# Antibody variants against an archaeal 4Fe-4S ferredoxin

The target is a 4Fe-4S ferredoxin from Archaea: MELMSTNAKGKNIKGKKLLLYGSCLDENPQYLGGFEDYTKLSFCPEKEHINMAFYKLIAMMSVAEELVVITTDGSPHCVQMHYIAEDVLKYSERKFPLRHFVVQNGKMVEVSAEDVKLSRYLSKIKKLRGST

The starting antibody Fv, numbered sequentially along each chain, is: VH: QVQLVQSGAEVKKPGASVKVSCKASGYTFTDYTIHWVRQAPGQGLEWMGWIFFSNDLTNYTQMFQGRVTMTRDTSISTAYMEVSRLRSDDTAVYYCARENKDSISSYAMDVWGKGTTVTVSS VL: QSALTQPPSASGSPGQSVTISCTGTSSNIGRGGSVSWYQQHPGKAPKLMIYEVSKRPSGVPDRFSGSKSGNTASLTVSGLQAEDEADYYCSSRASGNTLVFGGGTKLTVL

Co-folded model of the target and the binder:
């Protein structure tokens, strides 16, 4: 189901585990395997404003149990979905487990909140590449 | 080799506190959630709570709310579990266990410490 | 009180099959909660035998198998051996990001 058309406090959200994914993964549902107990919410950051996703997720996570974010790695628009999810956790009154995954070369790779944070800072990336 | 090494046995009086340590080795500590499970003598396993892998978020079973604190020190790859206001029915073996990563949010625990015996008696 | 109900005991002769049940509710197994099984020998820590209902960790023999139907999960031990004599616990993820265990089943090899 699409994030932006879903009732934030409806039956599909309240008390549920949520999977937010980049809509380009609709054509590759095998990467969403193992999440059958999750309410799957698609979002396209190229078609929708990311700040509307933030507002919607704040409302959803007031009543949902956890959030998982899955995107295609290397997309400059999709990485923002990870950033917004961390902001949702930061500004939510109720804290919840948040996990991040990216799909790279047909493989699903878990990344940490620290990895997501580092990706915002080009100077820190330069320092990591220069450390030997 | 992946292992969890727990602190030694403790004897406490009612009303005291106990803090059990769990030192991880052989893997990246901050990639795995740590669970705490206890077992009273002759009894079954009882889940107490977890401390989440990416931050210090914790979740406790309702019966331990207000009495248990789970923390970690990532610089020394060590998790801690503290129970306050001990009662005689807190006498148990306390296990730390690592959540497996081969499944998402299954809470399956693939590596266990050997346990820490805590005895509460007057 | 255990949130998951297991028989307190089970038994079988060597070479036979034994099935241990684990019955939960709509707040755990019935909501699609992931089920795991643990083996515990006396004086030892539990060992993970089954996760995600039916998956075996590396090193667990294929004579251990798991299944689920509705609110009930099952562990089957086929080709029963003396070393299988132990306590067996099921667990399930439950609502509120929690975990619940069964009361345990003592498996005796006759």
């Amino acid at each position: 189901m699409e994030l932006m058309s879903t009732n934030a406090k409806g039956k599909n959200i309240k008390g549920k585990k949520l999977l937010l994914y980049g809509s380009c993964l609709d054509e590759n549902p095998q990467y969403l395997g193992g999440f059958e107990d999750y309410t799957k919410l698609s979002f396209c950051p190229e078609k929708e404003h990311i700040n509307m996703a933030f507002y919607k997720l704040i409302a959803m996570m007031s009543v949902a149990e956890e959030l998982v974010v899955i995107t295609t790695d290397g997309s400059p628009h999709c990485v923002q979905m990870h950033y917004i999810a961390e902001d949702v956790l930061k500004y939510s009154e109720r804290k919840f487990p948040l996990r991040h995954f990216v799909v790279q070369n047909g493989k699903m790779v878990e990344v940490s909140a620290e990895d997501v944070k580092l990706s915002r800072y080009l100077s820190k990336i330069k320092k990591l590449r220069g450390s030997t | 080799q992946v292992q969890l090494v727990q602190s030694g046995a403790e004897v406490k009086k009612p009303g005291a506190s106990v803090k059990v340590s769990c030192k991880a080795s052989g893997y990246t500590f901050t990639d795995y959630t740590i669970h705490w499970v206890r077992q009273a003598p002759g009894q079954g396993l009882e889940w107490m709570g977890w401390i989440f892998f990416s931050n210090d978020l914790t979740n406790y079973t309702q019966m331990f709310q207000g009495r248990v604190t789970m923390t970690r020190d990532t610089s020394i790859s060590t998790a801690y579990m503290e129970v306050s206001r001990l009662r005689s029915d807190d006498t148990a073996v306390y296990y730390c266990a690592r959540e497996n990563k081969d499944s998402i949010s299954s809470y399956a625990m693939d590596v266990w410490g050997k346990g820490t015996t805590v005895t509460v008696s007057s | 009180q255990s949130a998951l109900t297991q028989p307190p005991s089970a038994s079988g002769s060597p070479g036979q099959s034994v099935t241990i049940s684990c019955t939960g509710t709509s707040s755990n197994i019935g909501r699609g909660g992931s089920v795991s099984w643990y083996q515990q020998h006396p004086g030892k820590a539990p060992k993970l035998m089954i996760y995600e209902v039916s998956k075996r960790p590396s090193g667990v023999p294929d004579r251990f198998s798991g299944s689920k139907s509705g609110n009930t999960a099952s562990l089957t031990v086929s080709g029963l051996q003396a070393e299988d004599e132990a306590d067996y616990y099921c667990s399930s993820r439950a609502s509120g990001n929690t975990l619940v265990f069964g009361g345990g089943t003592k498996l005796t090899v006759l």

All structures and binding outcomes here are predictions from modeled complexes, not measurements.

## Variant 1: heavy 33 and 104

With leucine in place of heavy Thr33 and proline in place of heavy Ile104, the binder may well bind the target more avidly, by prediction. Ile104 in CDR-H3 lies against target Phe35, Arg99 and Phe101; proline keeps the Phe101 contact and makes a backbone hydrogen bond to Arg99. The binder also shifts: heavy Glu99 gains a salt bridge to target Arg99, while heavy Ser105 bonds to the backbone of target Gly34 and touches Phe35.

Proline may stiffen the loop in a useful shape. Position 33 makes no lasting contact either way, but could act indirectly. Both mutations are carried forward.

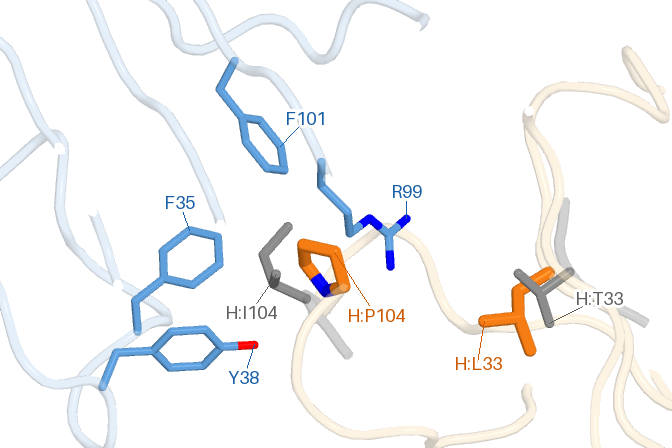
Heavy Pro104 and Leu33 near target Phe35, Tyr38, Arg99 and Phe101, with old side chains gray, new ones orange and target residues blue. These views use one predicted model apiece and draw its polar contacts as dashes; only those that persist from model to model count as bonds in the text.

## Variant 2: heavy 104 and 105

When tyrosine in place of heavy Pro104 and leucine in place of heavy Ser105 are introduced, the predicted complex is much weaker. No reliable binding mode emerges. Both residues grow, probably crowding the surface around target Phe35, Tyr38 and Phe101, and leucine lacks serine's hydrogen-bonding hydroxyl.

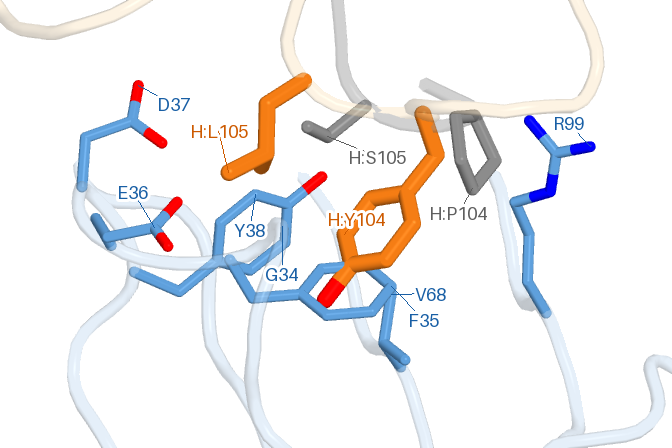
Heavy Tyr104 and Leu105, overlaid on the earlier pose, near target Gly34, Phe35, Tyr38 and Arg99.

## Variant 3: light 95 and 96

If tyrosine in place of light Ser95 and isoleucine in place of light Gly96 are introduced, the predicted verdict is severe impairment. In CDR-L3, Ser95 only grazes target Glu65, while Gly96 bonds to it through the backbone. The variant's placement is uncertain, but two bulky side chains could obstruct so close an approach.

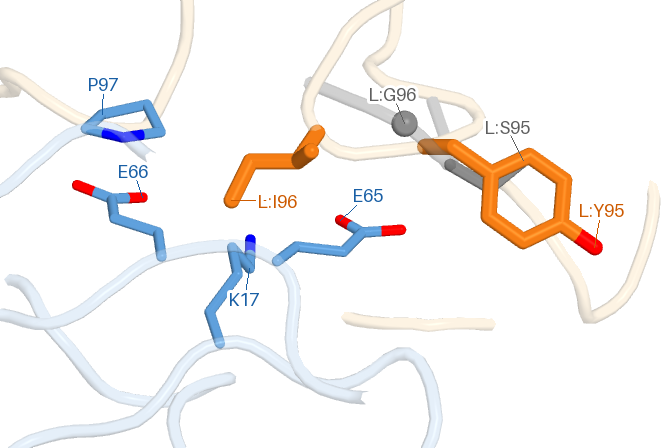
Light Tyr95 and Ile96, overlaid on the earlier pose, near target Lys17, Glu65, Glu66 and Pro97.

## Variant 4: heavy 57 and light 93

Next come alanine in place of heavy Leu57 and proline in place of light Arg93. This binder is predicted to bind far more weakly than the best design so far, and finds no convincing orientation. Leu57 in CDR-H2 covers target Phe96 and Pro97, which alanine is probably too short to do. Arg93 in CDR-L3, though near target Lys17's positive charge, forms a salt bridge with Glu66 and a hydrogen bond with Tyr38. Proline's side chain can supply neither.

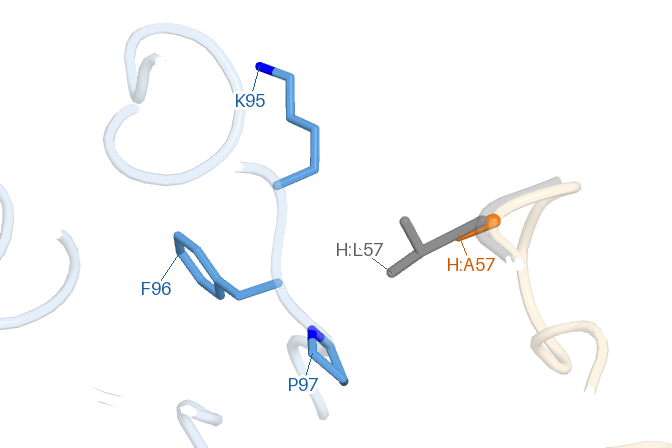
Heavy Ala57, overlaid on the earlier pose, near target Lys95, Phe96 and Pro97.

## Variant 5: heavy 99 and light 93

With aspartate in place of heavy Glu99 and leucine in place of light Arg93, the binder is expected to bind much less avidly. The model cannot dock it with confidence. Both mutations alter salt bridges: aspartate keeps its charge but may fall short of target Arg99, and leucine offers no charge to target Glu66.

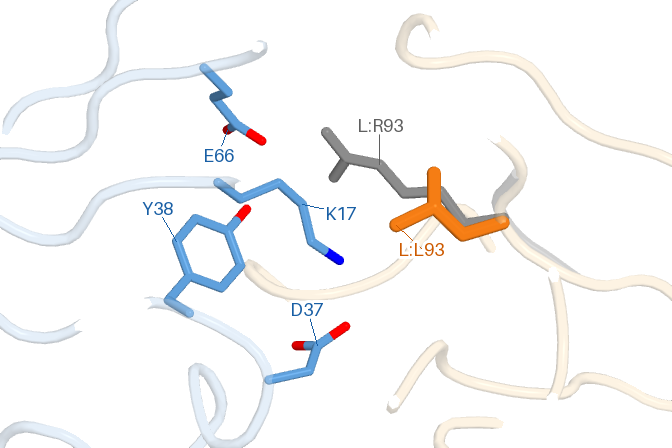
Light Leu93, overlaid on the earlier pose, near target Lys17, Asp37, Tyr38 and Glu66.

## Variant 6: heavy 52 and 55

When asparagine in place of heavy Phe52 and valine in place of heavy Asn55 are introduced, the modeled complex is far weaker, with no dependable geometry. Phe52 in CDR-H2 spreads across target Pro97, Leu98 and Arg99, a surface that a small polar amide would cover poorly. Asn55 merely brushes target Leu89, so losing the ring is the likelier cause.

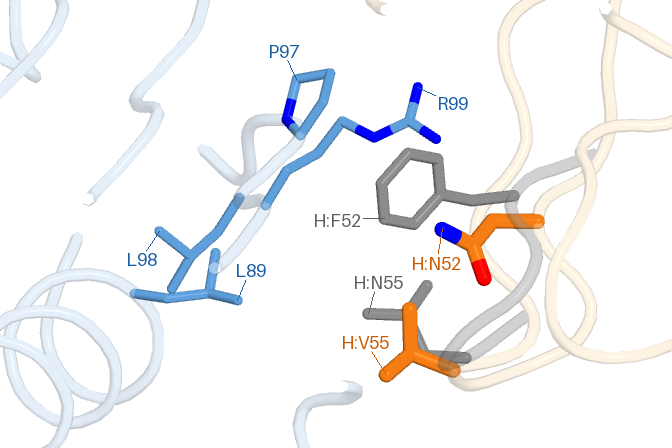
Heavy Asn52 and Val55, overlaid on the earlier pose, near target Leu89, Pro97, Leu98 and Arg99.

## Variant 7: heavy 101 and light 93

If arginine in place of heavy Lys101 and tyrosine in place of light Arg93 are introduced, the computed verdict is major impairment. The binder's position is unresolved. Lys101 in CDR-H3 pairs with target Glu110 beside the like-charged Arg99, and arginine preserves that charge. Tyrosine, however, cannot form a salt bridge with target Glu66. Replacing Arg93 has now repeatedly accompanied a large loss, though never as the only mutation.

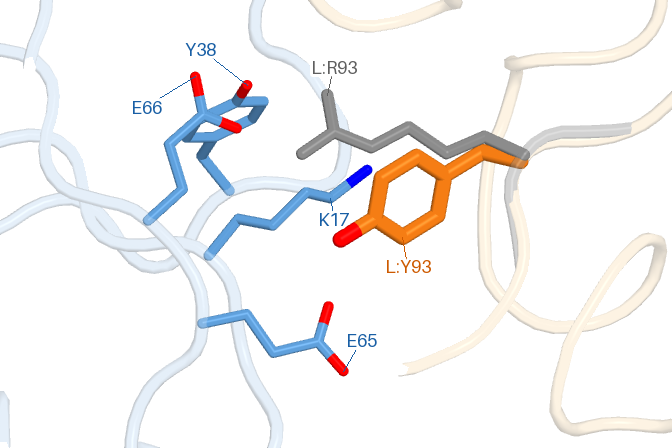
Light Tyr93, overlaid on the earlier pose, near target Lys17, Tyr38, Glu65 and Glu66.

## Variant 8: heavy 53 and 101

This variant has histidine in place of heavy Phe53 and proline in place of heavy Lys101. It is predicted to bind about as strongly as the best design so far. Like phenylalanine, histidine rests against target Arg99, and it adds a hydrogen bond to Glu110. Proline makes no sustained contact, giving up both the Glu110 salt bridge and the repulsion from Arg99. These effects may cancel, and neither mutation is kept.

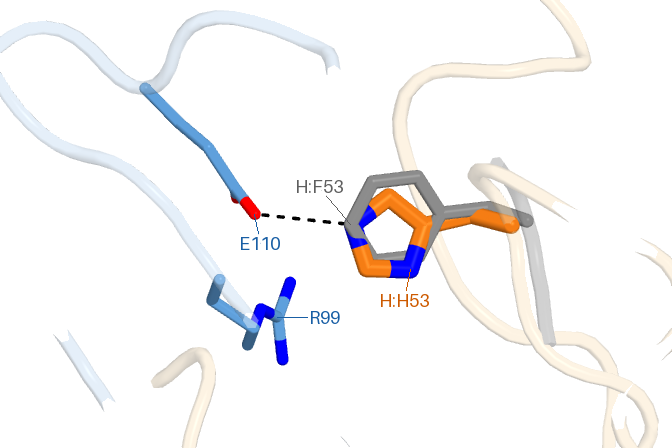
Heavy His53 near target Arg99 and Glu110.

## Variant 9: heavy 57 and light 52

With methionine in place of heavy Leu57 and arginine in place of light Glu52, predicted binding is much less avid. The binder moves, and residue 57 leaves target Phe96 and Pro97 for Pro29 and Gln30. In CDR-L2, the faint contact with target Gly34 disappears. Either the more flexible methionine or the charge reversal could drive the move; the contacts do not say which.

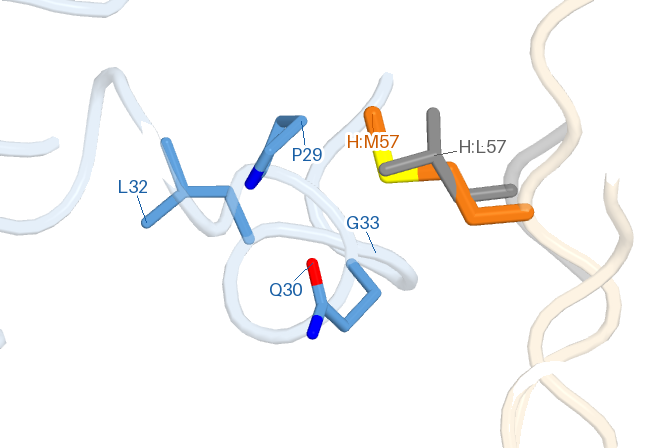
Heavy Met57 near target Pro29, Gln30, Leu32 and Gly33, with the old binder overlaid on the new pose.

## Variant 10: heavy 52 and light 97

When tryptophan in place of heavy Phe52 and glycine in place of light Asn97 are introduced, the predicted complex is markedly weaker. Tryptophan still meets target Pro97 and Arg99 but misses Leu98. Asn97 in CDR-L3 bonds to the backbone of target Glu65 and nestles against Glu65 and Pro97; glycine makes only a backbone hydrogen bond to Glu65. Light Arg93 also loses its bond to target Tyr38. The larger ring evidently does not make up for the lost contacts.

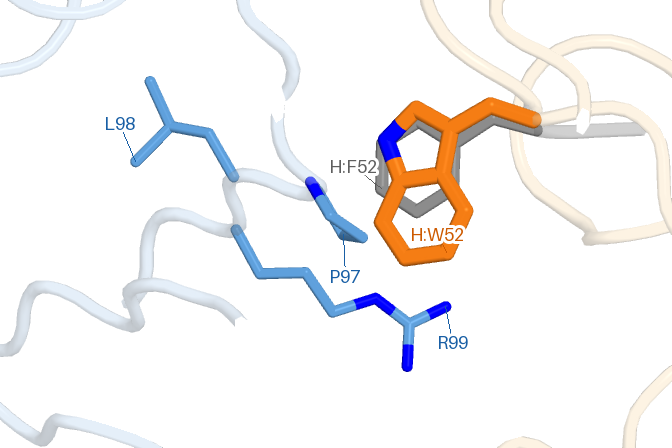
Heavy Trp52 near target Pro97, Leu98 and Arg99.

## Variant 11: light 31 and 33

If glycine in place of light Arg31 and lysine in place of light Gly33 are introduced, the modeled verdict is substantial impairment. CDR-L1 loses its salt bridge to target Glu65. Lys33 makes only glancing contact with target Asp37, as glycine does, and also with the positive Lys17. The loop keeps its net charge, so where that charge sits appears to matter.

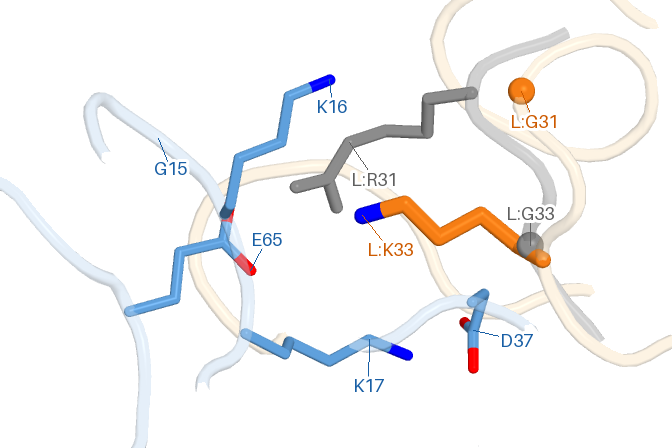
Light Gly31 and Lys33 near target Lys17, Asp37 and Glu65.

## Variant 12: heavy 57 and light 96

Here the mutations are tryptophan in place of heavy Leu57 and histidine in place of light Gly96. This binder is predicted to bind far more weakly than the best design so far, without a trustworthy docking. Tryptophan may overfill leucine's space against target Phe96 and Pro97, while histidine could disturb the backbone bond to target Glu65.

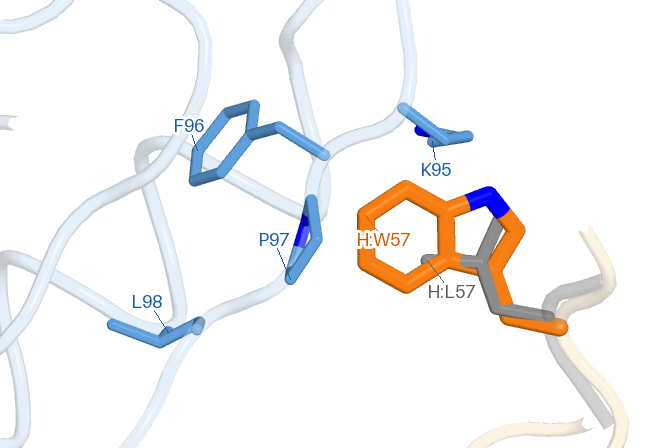
Heavy Trp57, overlaid on the earlier pose, near target Lys95, Phe96, Pro97 and Leu98.

## Variant 13: light 52 and 95

With glutamine in place of light Glu52 and threonine in place of light Ser95, the binder may well bind more avidly, the model predicts. Gln52 still skims target Gly34 and now also Glu36; removing a negative charge may ease its approach to this acidic loop. Thr95, like serine, only just reaches target Glu65.

The larger change is in CDR-H3. Heavy Ser105 leaves target Gly34 and Phe35 and now hydrogen-bonds to Tyr38, Glu66 and Arg99, while heavy Pro104 loses its bond to Arg99. The contacts do not reveal which mutation causes this. Both are carried forward.

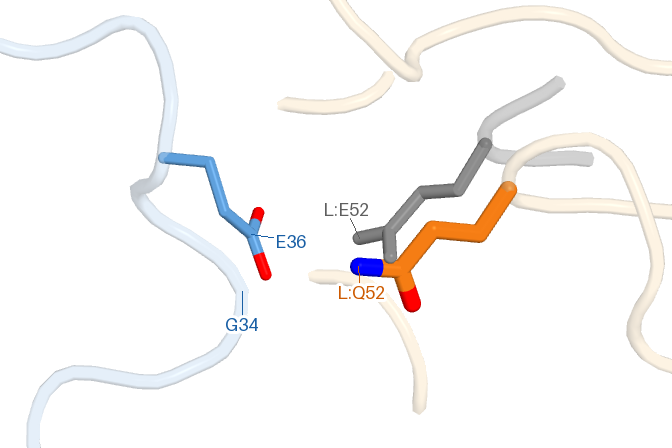
Light Gln52 near target Gly34 and Glu36.

## Variant 14: heavy 101 and 105

When glutamate in place of heavy Lys101 and glutamine in place of heavy Ser105 are introduced, the computed complex is much weaker and its arrangement unclear. Glutamate might attract target Arg99 but would repel Glu110, lysine's partner. Glutamine is polar, yet probably too long to reproduce serine's bonds to target Tyr38, Glu66 and Arg99.

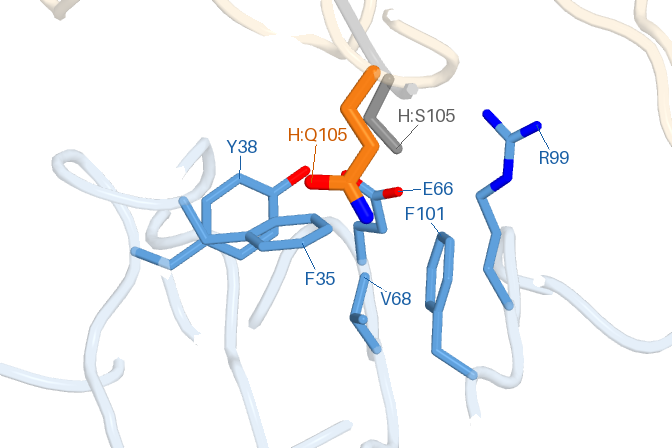
Heavy Gln105, overlaid on the earlier pose, near target Tyr38, Glu66, Arg99 and Phe101.

## Variant 15: heavy 53 and light 96

If isoleucine in place of heavy Phe53 and aspartate in place of light Gly96 are introduced, the predicted verdict is serious impairment. No credible complex forms in the model. Isoleucine lacks the flat face that both phenylalanine and histidine lay against target Arg99. Aspartate adds bulk and a negative charge where the backbone bonds to target Glu65.

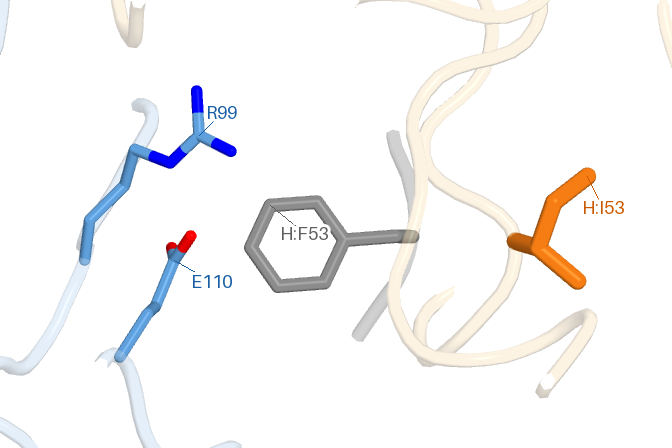
Heavy Ile53, overlaid on the earlier pose, near target Arg99 and Glu110.

## Variant 16: heavy 53 and 57

This variant carries threonine in place of heavy Phe53 and valine in place of heavy Leu57. It is predicted to bind much more weakly than the best design so far, and cannot be placed reliably. Both side chains shrink, probably loosening CDR-H2's hold on target Arg99 and on Phe96 and Pro97.

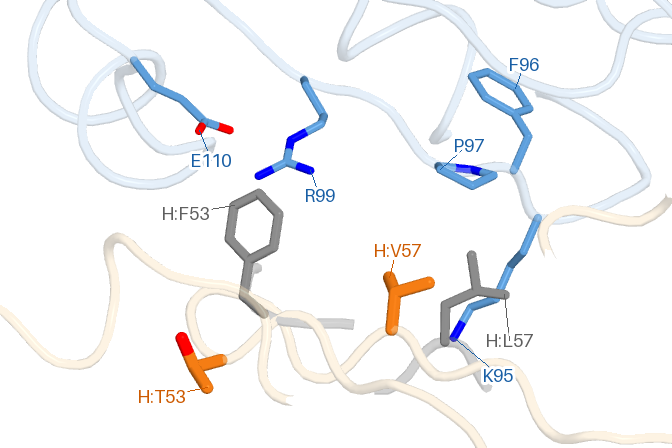
Heavy Thr53 and Val57, overlaid on the earlier pose, near target Phe96, Pro97, Arg99 and Glu110.

## What the predictions favor

The best design overall is variant 13, with heavy Leu33 and Pro104 and light Gln52 and Thr95. Its interface is confidently modeled, and its predicted binding is far better than the starting design's.

Its sequence is: VH: QVQLVQSGAEVKKPGASVKVSCKASGYTFTDYLIHWVRQAPGQGLEWMGWIFFSNDLTNYTQMFQGRVTMTRDTSISTAYMEVSRLRSDDTAVYYCARENKDSPSSYAMDVWGKGTTVTVSS VL: QSALTQPPSASGSPGQSVTISCTGTSSNIGRGGSVSWYQQHPGKAPKLMIYQVSKRPSGVPDRFSGSKSGNTASLTVSGLQAEDEADYYCSSRATGNTLVFGGGTKLTVL

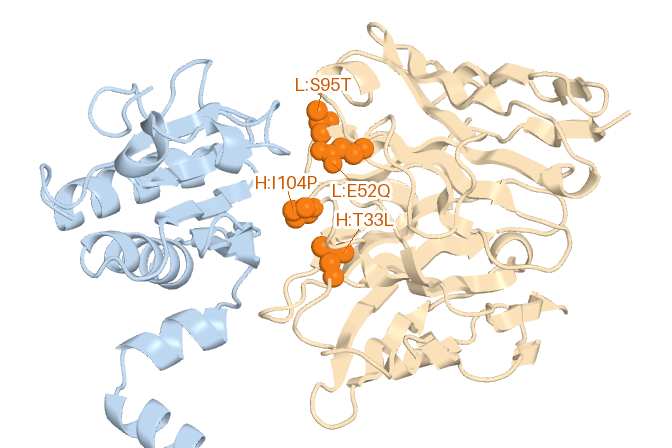
The final complex, with target pale blue, binder pale orange and side chains that differ from the start as orange spheres.

Because mutations come in pairs, preferences at single positions are inferences. Over target residues 96–99, the predictions favor close nonpolar packing: heavy Trp50 and Phe52 on Pro97, leucine at heavy 57 on Phe96 and Pro97, and a flat ring at heavy 53 on Arg99.

In CDR-H3, they favor Glu99 pairing with target Arg99, compact Pro104 against target Phe101, and a small hydroxyl at 105 among target Tyr38, Glu66 and Arg99. Heavy Lys101 serves target Glu110, but seems dispensable when heavy His53 bonds there instead.

Target Glu65 and Glu66 call for positive partners, light Arg31 and Arg93, with light Gly96 and Asn97 hydrogen-bonding to Glu65. The predictions argue against removing those arginines, adding bulk at light 96 or heavy 105, or resizing the CDR-H2 side chains that cover the target.